# Editing a nanobody against a DUF6881 domain

A methionine on one of the target's strands lay where two nanobody loops, CDR1 and CDR3, came together, offering a hydrophobic side chain for packing and a backbone for hydrogen bonding. The target was a DUF6881 domain-containing protein from Hyphomicrobiales, possibly just one domain of it.

Target sequence: MVKSYKNRLGVTYYLPDFGPPARWLMSVTPGGADLPTLYYFECDAQNLGRRAIHIYADGRMLLAYPGGLDGDHLPEGELPTVEEAEHDGLQTREIAKAEFDALWAALSRLEGTDELRAGG

Starting nanobody (VHH): QVQLVESGGGLVQPGGSLRLSCAASGFIDSFIYMAWFRQAPGKEREGVSWLIVISDTTTYVDSVKDRFTISRHNANNTVYLQMNMLKPEDTAIYYCAATDPERRRSTGGNAYYWGQGTQVTVSS

Folding the sequences together gives this model.
């Protein structure tokens, strides 16, 4: 089932139902005007990003998750695998679940929500 | 008010090393993360290395990985960037940056406290 959501800029985006978390990824990009330079993703087995952390070149740190009205949107489709990203010249690596969860928990605590941690 | 002051830049030959320091006045233990950026002449400022204080992790762009090491010394509120095996393409002004819990969601797009920069020149 596909559901619609809005991000912090009022832009509507559509997400499928996610499977259980399967891997955690981190990407480094050049960034740009209003674009993140670091992306952290929690992905299901089909590489759909269930949660994300965006760190911007100007220092903003925003969360992305379904129903997060004050956050960023999630990718509507599958993320590249590490192998695909490397072939495309993108700096992406798999990270430990604990690395993602620690950063997520700290940032979610600062926003005053206790539901940001997903079961494994 | 938070102030960040970089030091340790200079002129060095290719293959040489430098250690940059970023002294923070204020609440360094409350920073969410600290970072080094650089800007070469005629180029946009780019991220180099990040220390995510909350999760105690470090990240580097591929071009400096295994040559640069970011670290923090709690006793003197200082962040370091150890730069080894320097190359001419590392020539840039290096900036220290940090964000704290209150600035991380700035709507004005200015969530960092920035230093004034320190020049690194790698020349044969």
């Amino acid at each position: 089932m596909v559901k619609s959501y809005k991000n912090r800029l009022g832009v509507t985006y559509y997400l499928p139902d996610f499977g259980p978390p399967a891997r955690w990824l981190m990407s480094v990009t050049p960034g740009g005007a209003d674009l993140p330079t670091l992306y952290y993703f929690e992905c299901d087995a089909q590489n759909l990003g269930r949660r994300a952390i965006h760190i911007y070149a100007d220092g903003r740190m925003l969360l992305a998750y379904p129903g997060g009205l004050d956050g960023d949107h999630l990718p509507e489709g599958e993320l590249p695998t590490v192998e695909e990203a490397e072939h495309d010249g993108l700096q992406t690596r798999e990270i430990a679940k604990a690395e993602f969860d620690a950063l997520w928990a700290a940032l979610s605590r600062l926003e005053g929500t206790d539901e940001l941690r997903a079961g494994g | 008010q938070v102030q960040l002051v970089e030091s340790g830049g200079g002129l060095v030959q290719p293959g040489g090393s430098l250690r940059l320091s970023c002294a923070a006045s204020g609440f360094i233990d409350s920073f969410i993360y600290m970072a080094w950026f650089r800007q070469a002449p005629g180029k946009e400022r780019e991220g180099v290395s990040w220390l995510i204080v909350i999760s105690d992790t470090t990240t580097y762009v591929d071009s400096v990985k295994d040559r640069f090491t970011i670290s923090r010394h709690n006793a003197n509120n200082t962040v370091y960037l150890q730069m080894n095996m320097l190359k001419p393409e590392d020539t840039a002004i290096y900036y220290c940056a940090a964000t704290d819990p209150e600035r991380r969601r700035s709507t004005g797009g200015n969530a960092y406290y920035w230093g004034q920069g320190t020049q690194v020149t790698v020349s044969s």

Numbering runs sequentially along each chain, not by an antibody scheme. All structures and binding outcomes here were computational estimates, and none was measured.

At the start, that methionine, target M61, touched binder I32, Y33 and R104. CDR2 reached target M26, V28, L38, E99 and A106, while the end of CDR3 followed the target backbone at D58. Each mutant was built on the best design so far, called the reference.

## 1. Y112→W

With Y112→W in CDR3, predicted affinity was far lower. The tyrosine had rested against target D58 and G59, sharing a backbone hydrogen bond with D58. The mutant could not be placed reliably, so crowding by the larger ring was only a possible explanation.

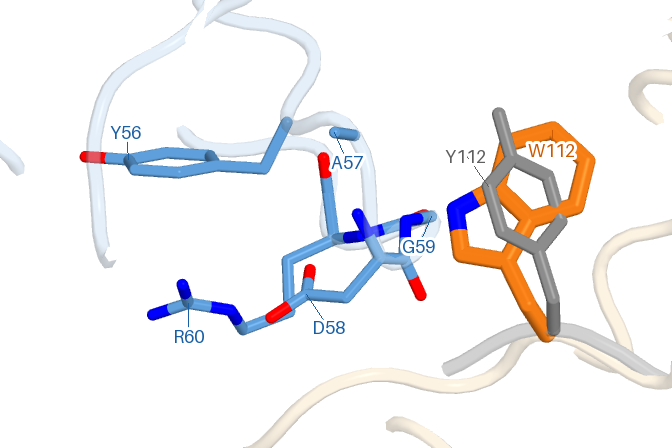
Y112→W overlaid on the reference pose near target A57, D58 and G59, with the old side chain gray, the new one orange and target residues blue. Here and below, any dashes link polar atoms that lie close in one sampled model; a bond that most other predictions lack is treated as absent in the text.

## 2. S55→Y

The CDR2 edit S55→Y made the modelled interaction much weaker. Serine had only grazed target E99 and A102, and no dependable complex emerged with tyrosine. There may have been too little room for a ring beside that helix.

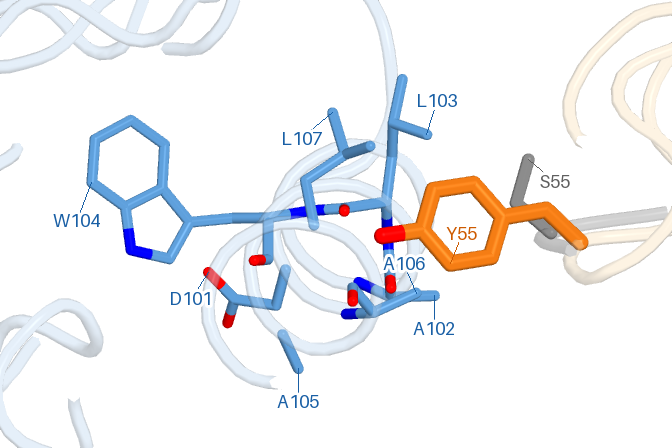
S55→Y overlaid on the reference pose beside target A102, L103 and A106.

## 3. I32→V, S55→V, T57→A

The mutant combining I32→V in CDR1 with S55→V and T57→A in CDR2 was expected to be a weaker binder. Binder I32 had contacted target M61 and L110, while binder T57 and, marginally, S55 met target E99. Shortening I32 and T57 might have cost packing, but the mutant's placement was uncertain and the edits could not be separated.

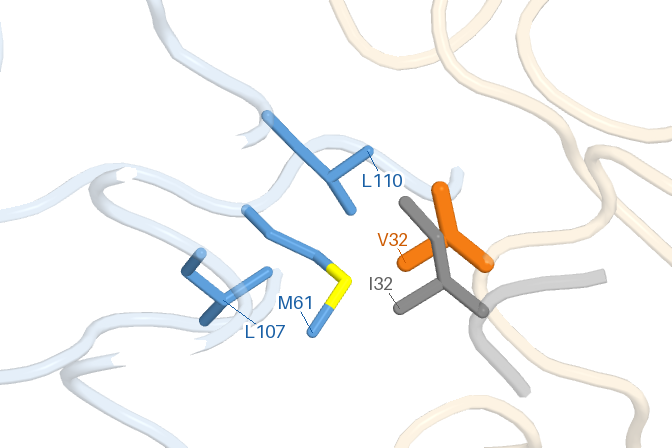
I32→V with target M61, L107 and L110.

## 4. T99→S, R105→F

Together, T99→S and R105→F in CDR3 gave far higher predicted affinity. Binder T99 had only brushed target G59 and M61, whereas serine settled against M61. Binder R105 had touched target L62 and E111 and hydrogen-bonded to the D70 backbone. Phenylalanine instead lay against target R60, L62, D114, E115 and L116.

Binder R104 also gained salt bridges to target D70 and D114, although packing was lost between binder P101 and target L110, and between binder A111 and target R60. The loop may have seated better overall, with neither edit individually creditable. This mutant became the reference.

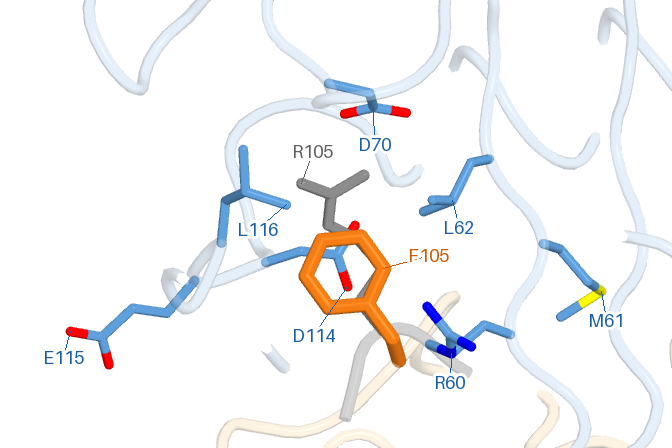
R105→F among target R60, L62, D70, D114 and L116.

## 5. P101→L

The modelled interaction got much weaker with P101→L in CDR3. Leucine packed against target L110, which proline had scarcely reached, and binder A111 regained target R60. However, binder S99 lost its packing on target M61, and binder R104 lost its salt bridges to target D70 and D114. Proline's rigidity may have held the loop in a useful shape.

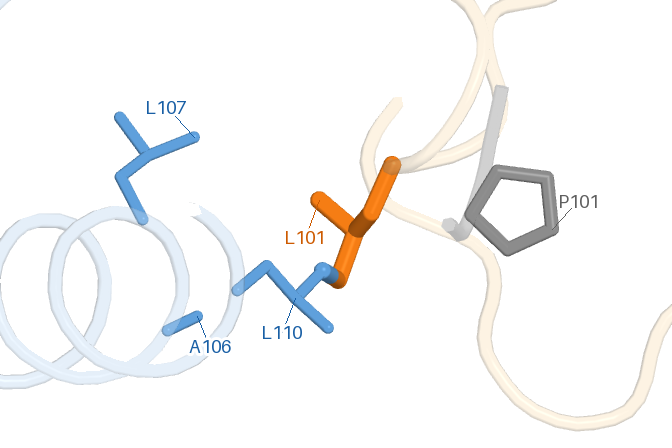
P101→L near target A106, L107 and L110.

## 6. I54→V

I54→V in CDR2 raised predicted affinity. In the reference, isoleucine touched target A102 and L103, whereas valine touched L103 and A106. The shorter branched side chain probably fitted this hydrophobic helix face more comfortably. The edit was carried forward.

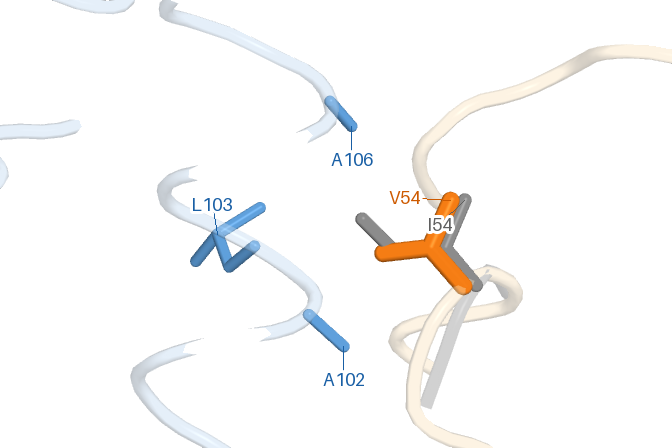
I54→V beside target A102, L103 and A106.

## 7. V54→S, T57→F, F105→R

A much weaker binder was expected from V54→S, T57→F and F105→R, and no trustworthy pose was found. Binder V54 had covered target L103 and A106, a surface poorly suited to polar serine. Binder T57 had hydrogen-bonded to target E99, as a phenylalanine side chain cannot. Arginine replaced the ring that had lain on target R60, L62, D114 and L116. Any of these could have contributed.

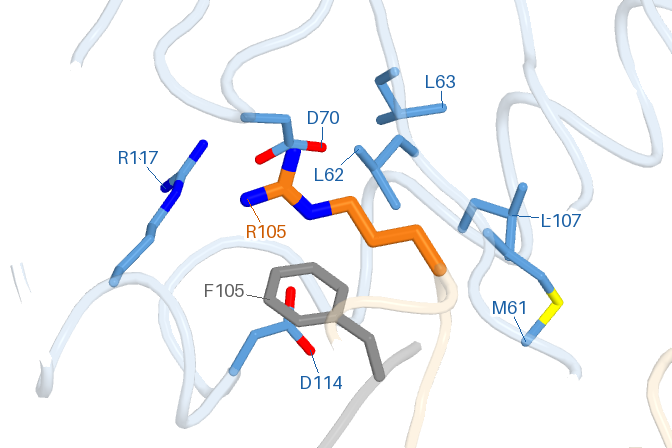
F105→R overlaid on the reference pose near target L62, D70 and D114.

## 8. I32→V, I52→V, R104→S

Predicted affinity was lower after I32→V, I52→V and R104→S, one edit in each CDR. Binder V32 kept target M61 and L107 and added L110. Binder position 52 remained at the fringe of target Y40 and L103.

Binder S104 retained backbone pairing and packing with target M61. It lost arginine's side-chain hydrogen bond to M61, its reach to target L107 and L110, and its interactions with target D70 and D114. Binder F105 shifted from target L116 toward M61, L63 and L107. Losing the long, charged side chain was a plausible cause, though not an isolated one.

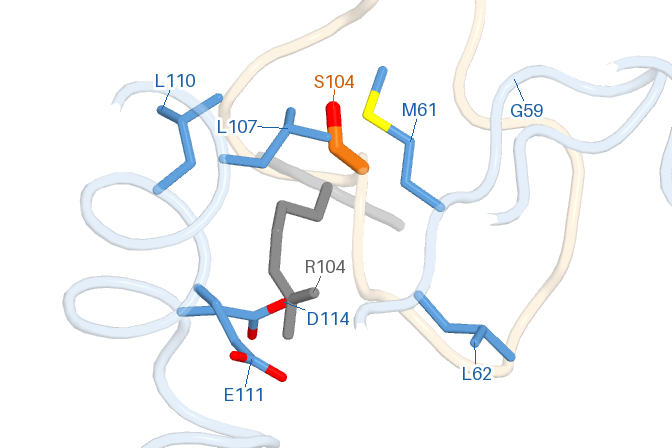
R104→S with target M61, L107, L110 and D114.

## 9. R104→N, F105→R, A111→P

Editing CDR3 with R104→N, F105→R and A111→P greatly weakened the modelled interaction. Without a reliable complex, only the old contacts offered clues. Asparagine lacked the charge that had paired with target D70 and D114, and the aromatic ring on target L62 was gone. Proline might also have disturbed the backbone hydrogen bond between binder A111 and target D58.

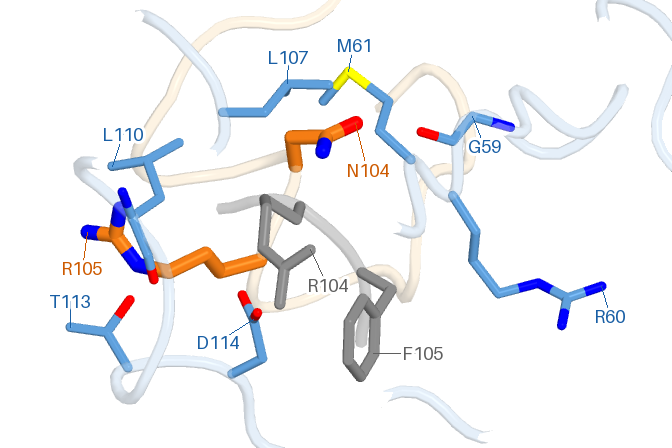
R104→N and F105→R overlaid on the reference pose near target R60, M61, L110 and D114.

## 10. Y33→L, F105→H, G108→Y

With Y33→L in CDR1 and F105→H and G108→Y in CDR3, the mutant was expected to be a stronger binder. Leucine preserved tyrosine's contacts with target I55 and M61. Histidine gave up target R60, D114 and L116, but kept L62 and hydrogen-bonded to D70. Neither residue at binder position 108 touched the target consistently.

Binder A111 regained target R60, and binder Y112 recovered its backbone bond to target D58. Binder R104 lost packing on target L107 and a backbone bond to D114. A polar ring plausibly suited a site shared by leucine and aspartate, but individual contributions were unresolved. All three edits entered the reference.

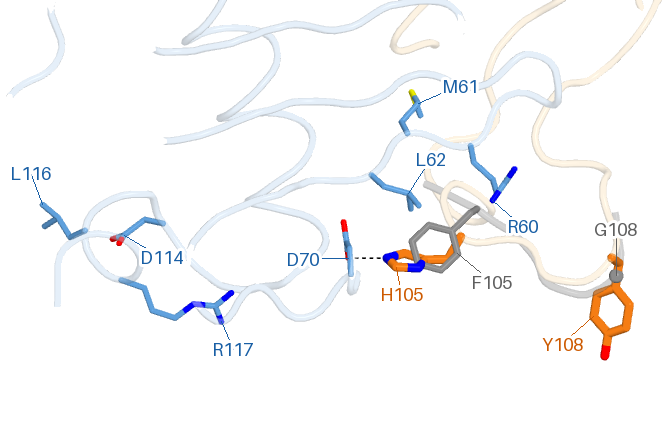
F105→H and G108→Y with target R60, L62, D70 and D114.

## 11. I32→L, L33→R, T57→S

Predicted affinity fell sharply with I32→L, L33→R and T57→S. Binder I32 had touched target M61, binder L33 had touched target I55 and M61, and binder T57 had hydrogen-bonded to target E99. The mutant had no well-defined placement. Putting a charge against the hydrophobic patch seemed the likeliest problem, although the other edits could have mattered.

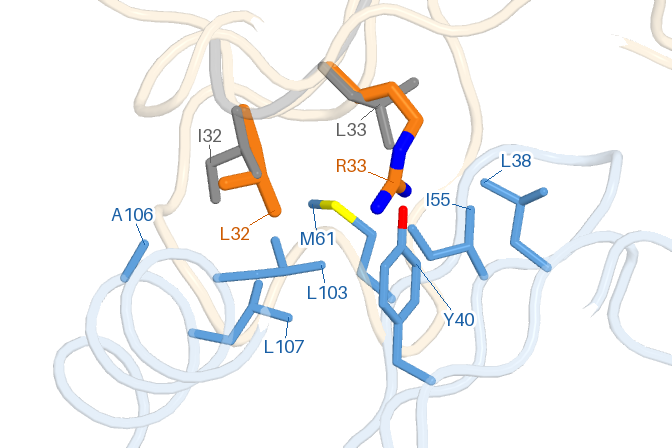
L33→R and I32→L overlaid on the reference pose near target I55, M61 and L107.

## 12. T59→Y

T59→Y in CDR2 was expected to give a far weaker binder. Threonine had leaned on target M26 and hydrogen-bonded to R93. Tyrosine kept M26, added packing on target Y40, and hydrogen-bonded to Y40 and E99 instead. These contacts did not readily explain so large a drop, though the R93 bond or a compact side chain may have been important.

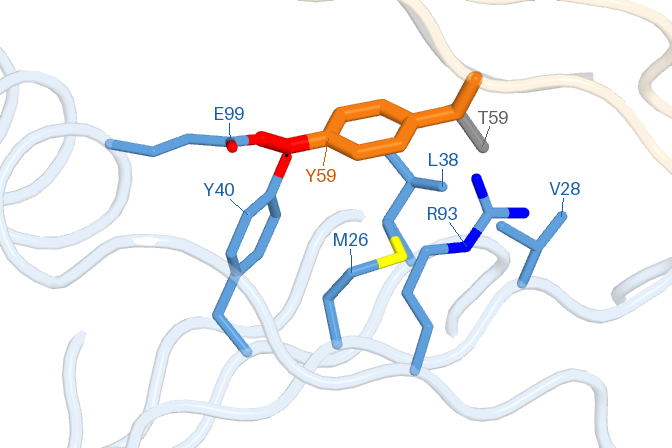
T59→Y among target M26, Y40, R93 and E99.

## 13. S99→Y

The modelled interaction became far weaker with S99→Y in CDR3. Tyrosine kept serine's contact with target M61 and added G59, but binder R104 lost its hydrogen bonds and packing with M61. The bulky ring apparently kept R104 from seating on that strand.

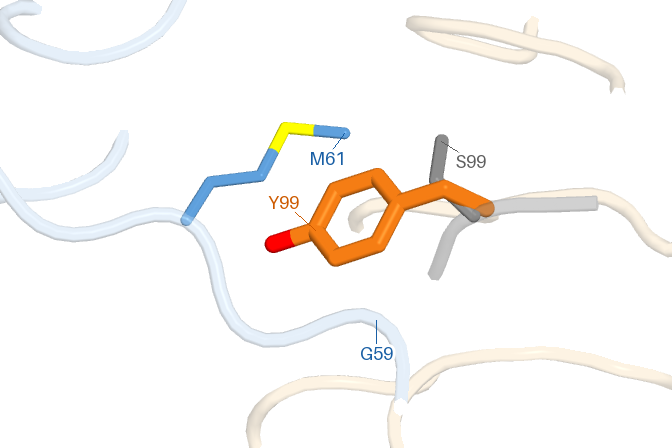
S99→Y beside target G59 and M61.

## 14. S99→H, P101→I

Pairing S99→H with P101→I lowered predicted affinity. Histidine still met target M61, and isoleucine, like proline, only skimmed target L110. Binder R104 again lost its hydrogen bonds and packing with M61, suggesting that added bulk or altered loop shape had displaced it.

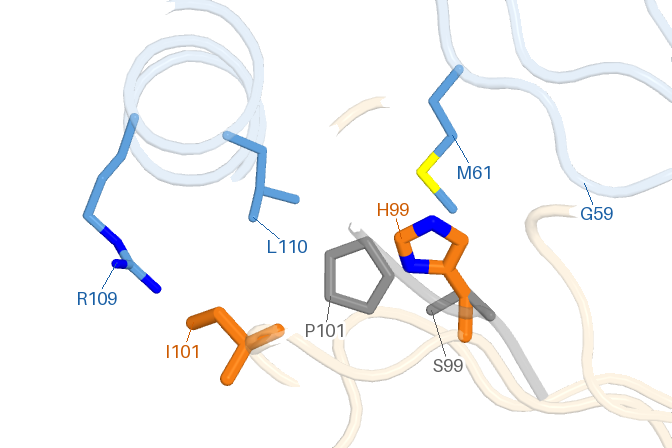
S99→H and P101→I near target G59, M61 and L110.

## 15. S99→H

On its own, S99→H was also expected to make a weaker binder. Histidine kept target M61 and added a hydrogen bond to the target G59 backbone. Binder R104 lost its packing and side-chain hydrogen bond with M61, along with its salt bridge to target D70. Enlarging binder position 99 thus appeared sufficient to disturb R104, even with P101 intact.

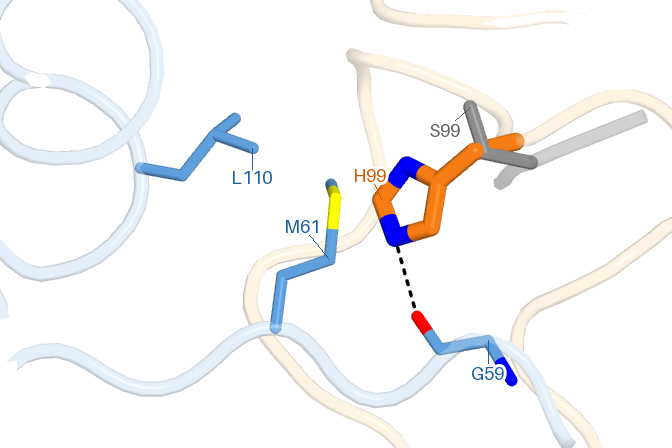
S99→H with target G59, M61 and L110.

## The resulting design

Mutant 10 was the overall best, carrying Y33→L, I54→V, T99→S, R105→H and G108→Y relative to the start. Its predicted affinity was far higher than the starting nanobody's, and its interface was modelled with confidence.

Final nanobody: QVQLVESGGGLVQPGGSLRLSCAASGFIDSFILMAWFRQAPGKEREGVSWLIVVSDTTTYVDSVKDRFTISRHNANNTVYLQMNMLKPEDTAIYYCAASDPERRHSTYGNAYYWGQGTQVTVSS

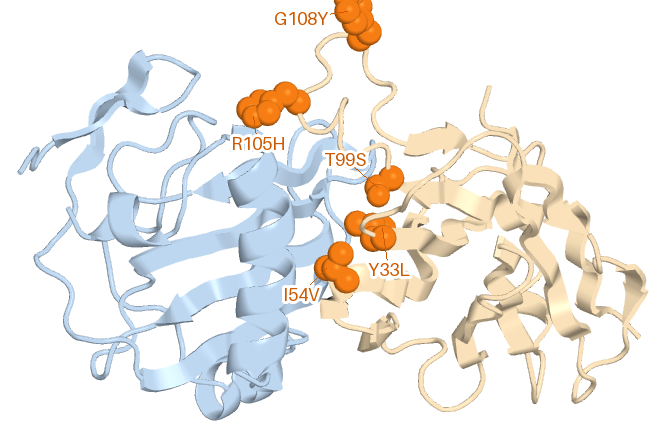
The whole final complex, with the target pale blue, the binder pale orange and side chains that differ from the start as orange spheres.

## What this target wants from a binder

The predictions favored a close fit around target M61: hydrophobic side chains at binder positions 32 and 33, a small residue at 99, and arginine at 104 to bond with the M61 backbone and pair with target D70. A ring at binder 105, against target L62, featured in both successful CDR3 combinations, though it was never tested alone. Binder A111 and Y112 held target D58 through backbone hydrogen bonds.

In CDR2, the models favored compact, hydrophobic valine at 54 against target L103 and A106, and retained threonines at 57 and 59 for hydrogen bonds to target E99 and R93. Binder W50 covered target V28 and L38, and binder Y60 and D62 bonded to target Q91, but these were never varied.

The predictions argued against larger aromatic residues at binder 55, 59, 99 and 112, and against replacing P101. Evidence from combined edits also discouraged a charge at binder 33 or shortening R104. A new local contact did not improve predicted affinity when it cost R104 its hold on target M61 or D70.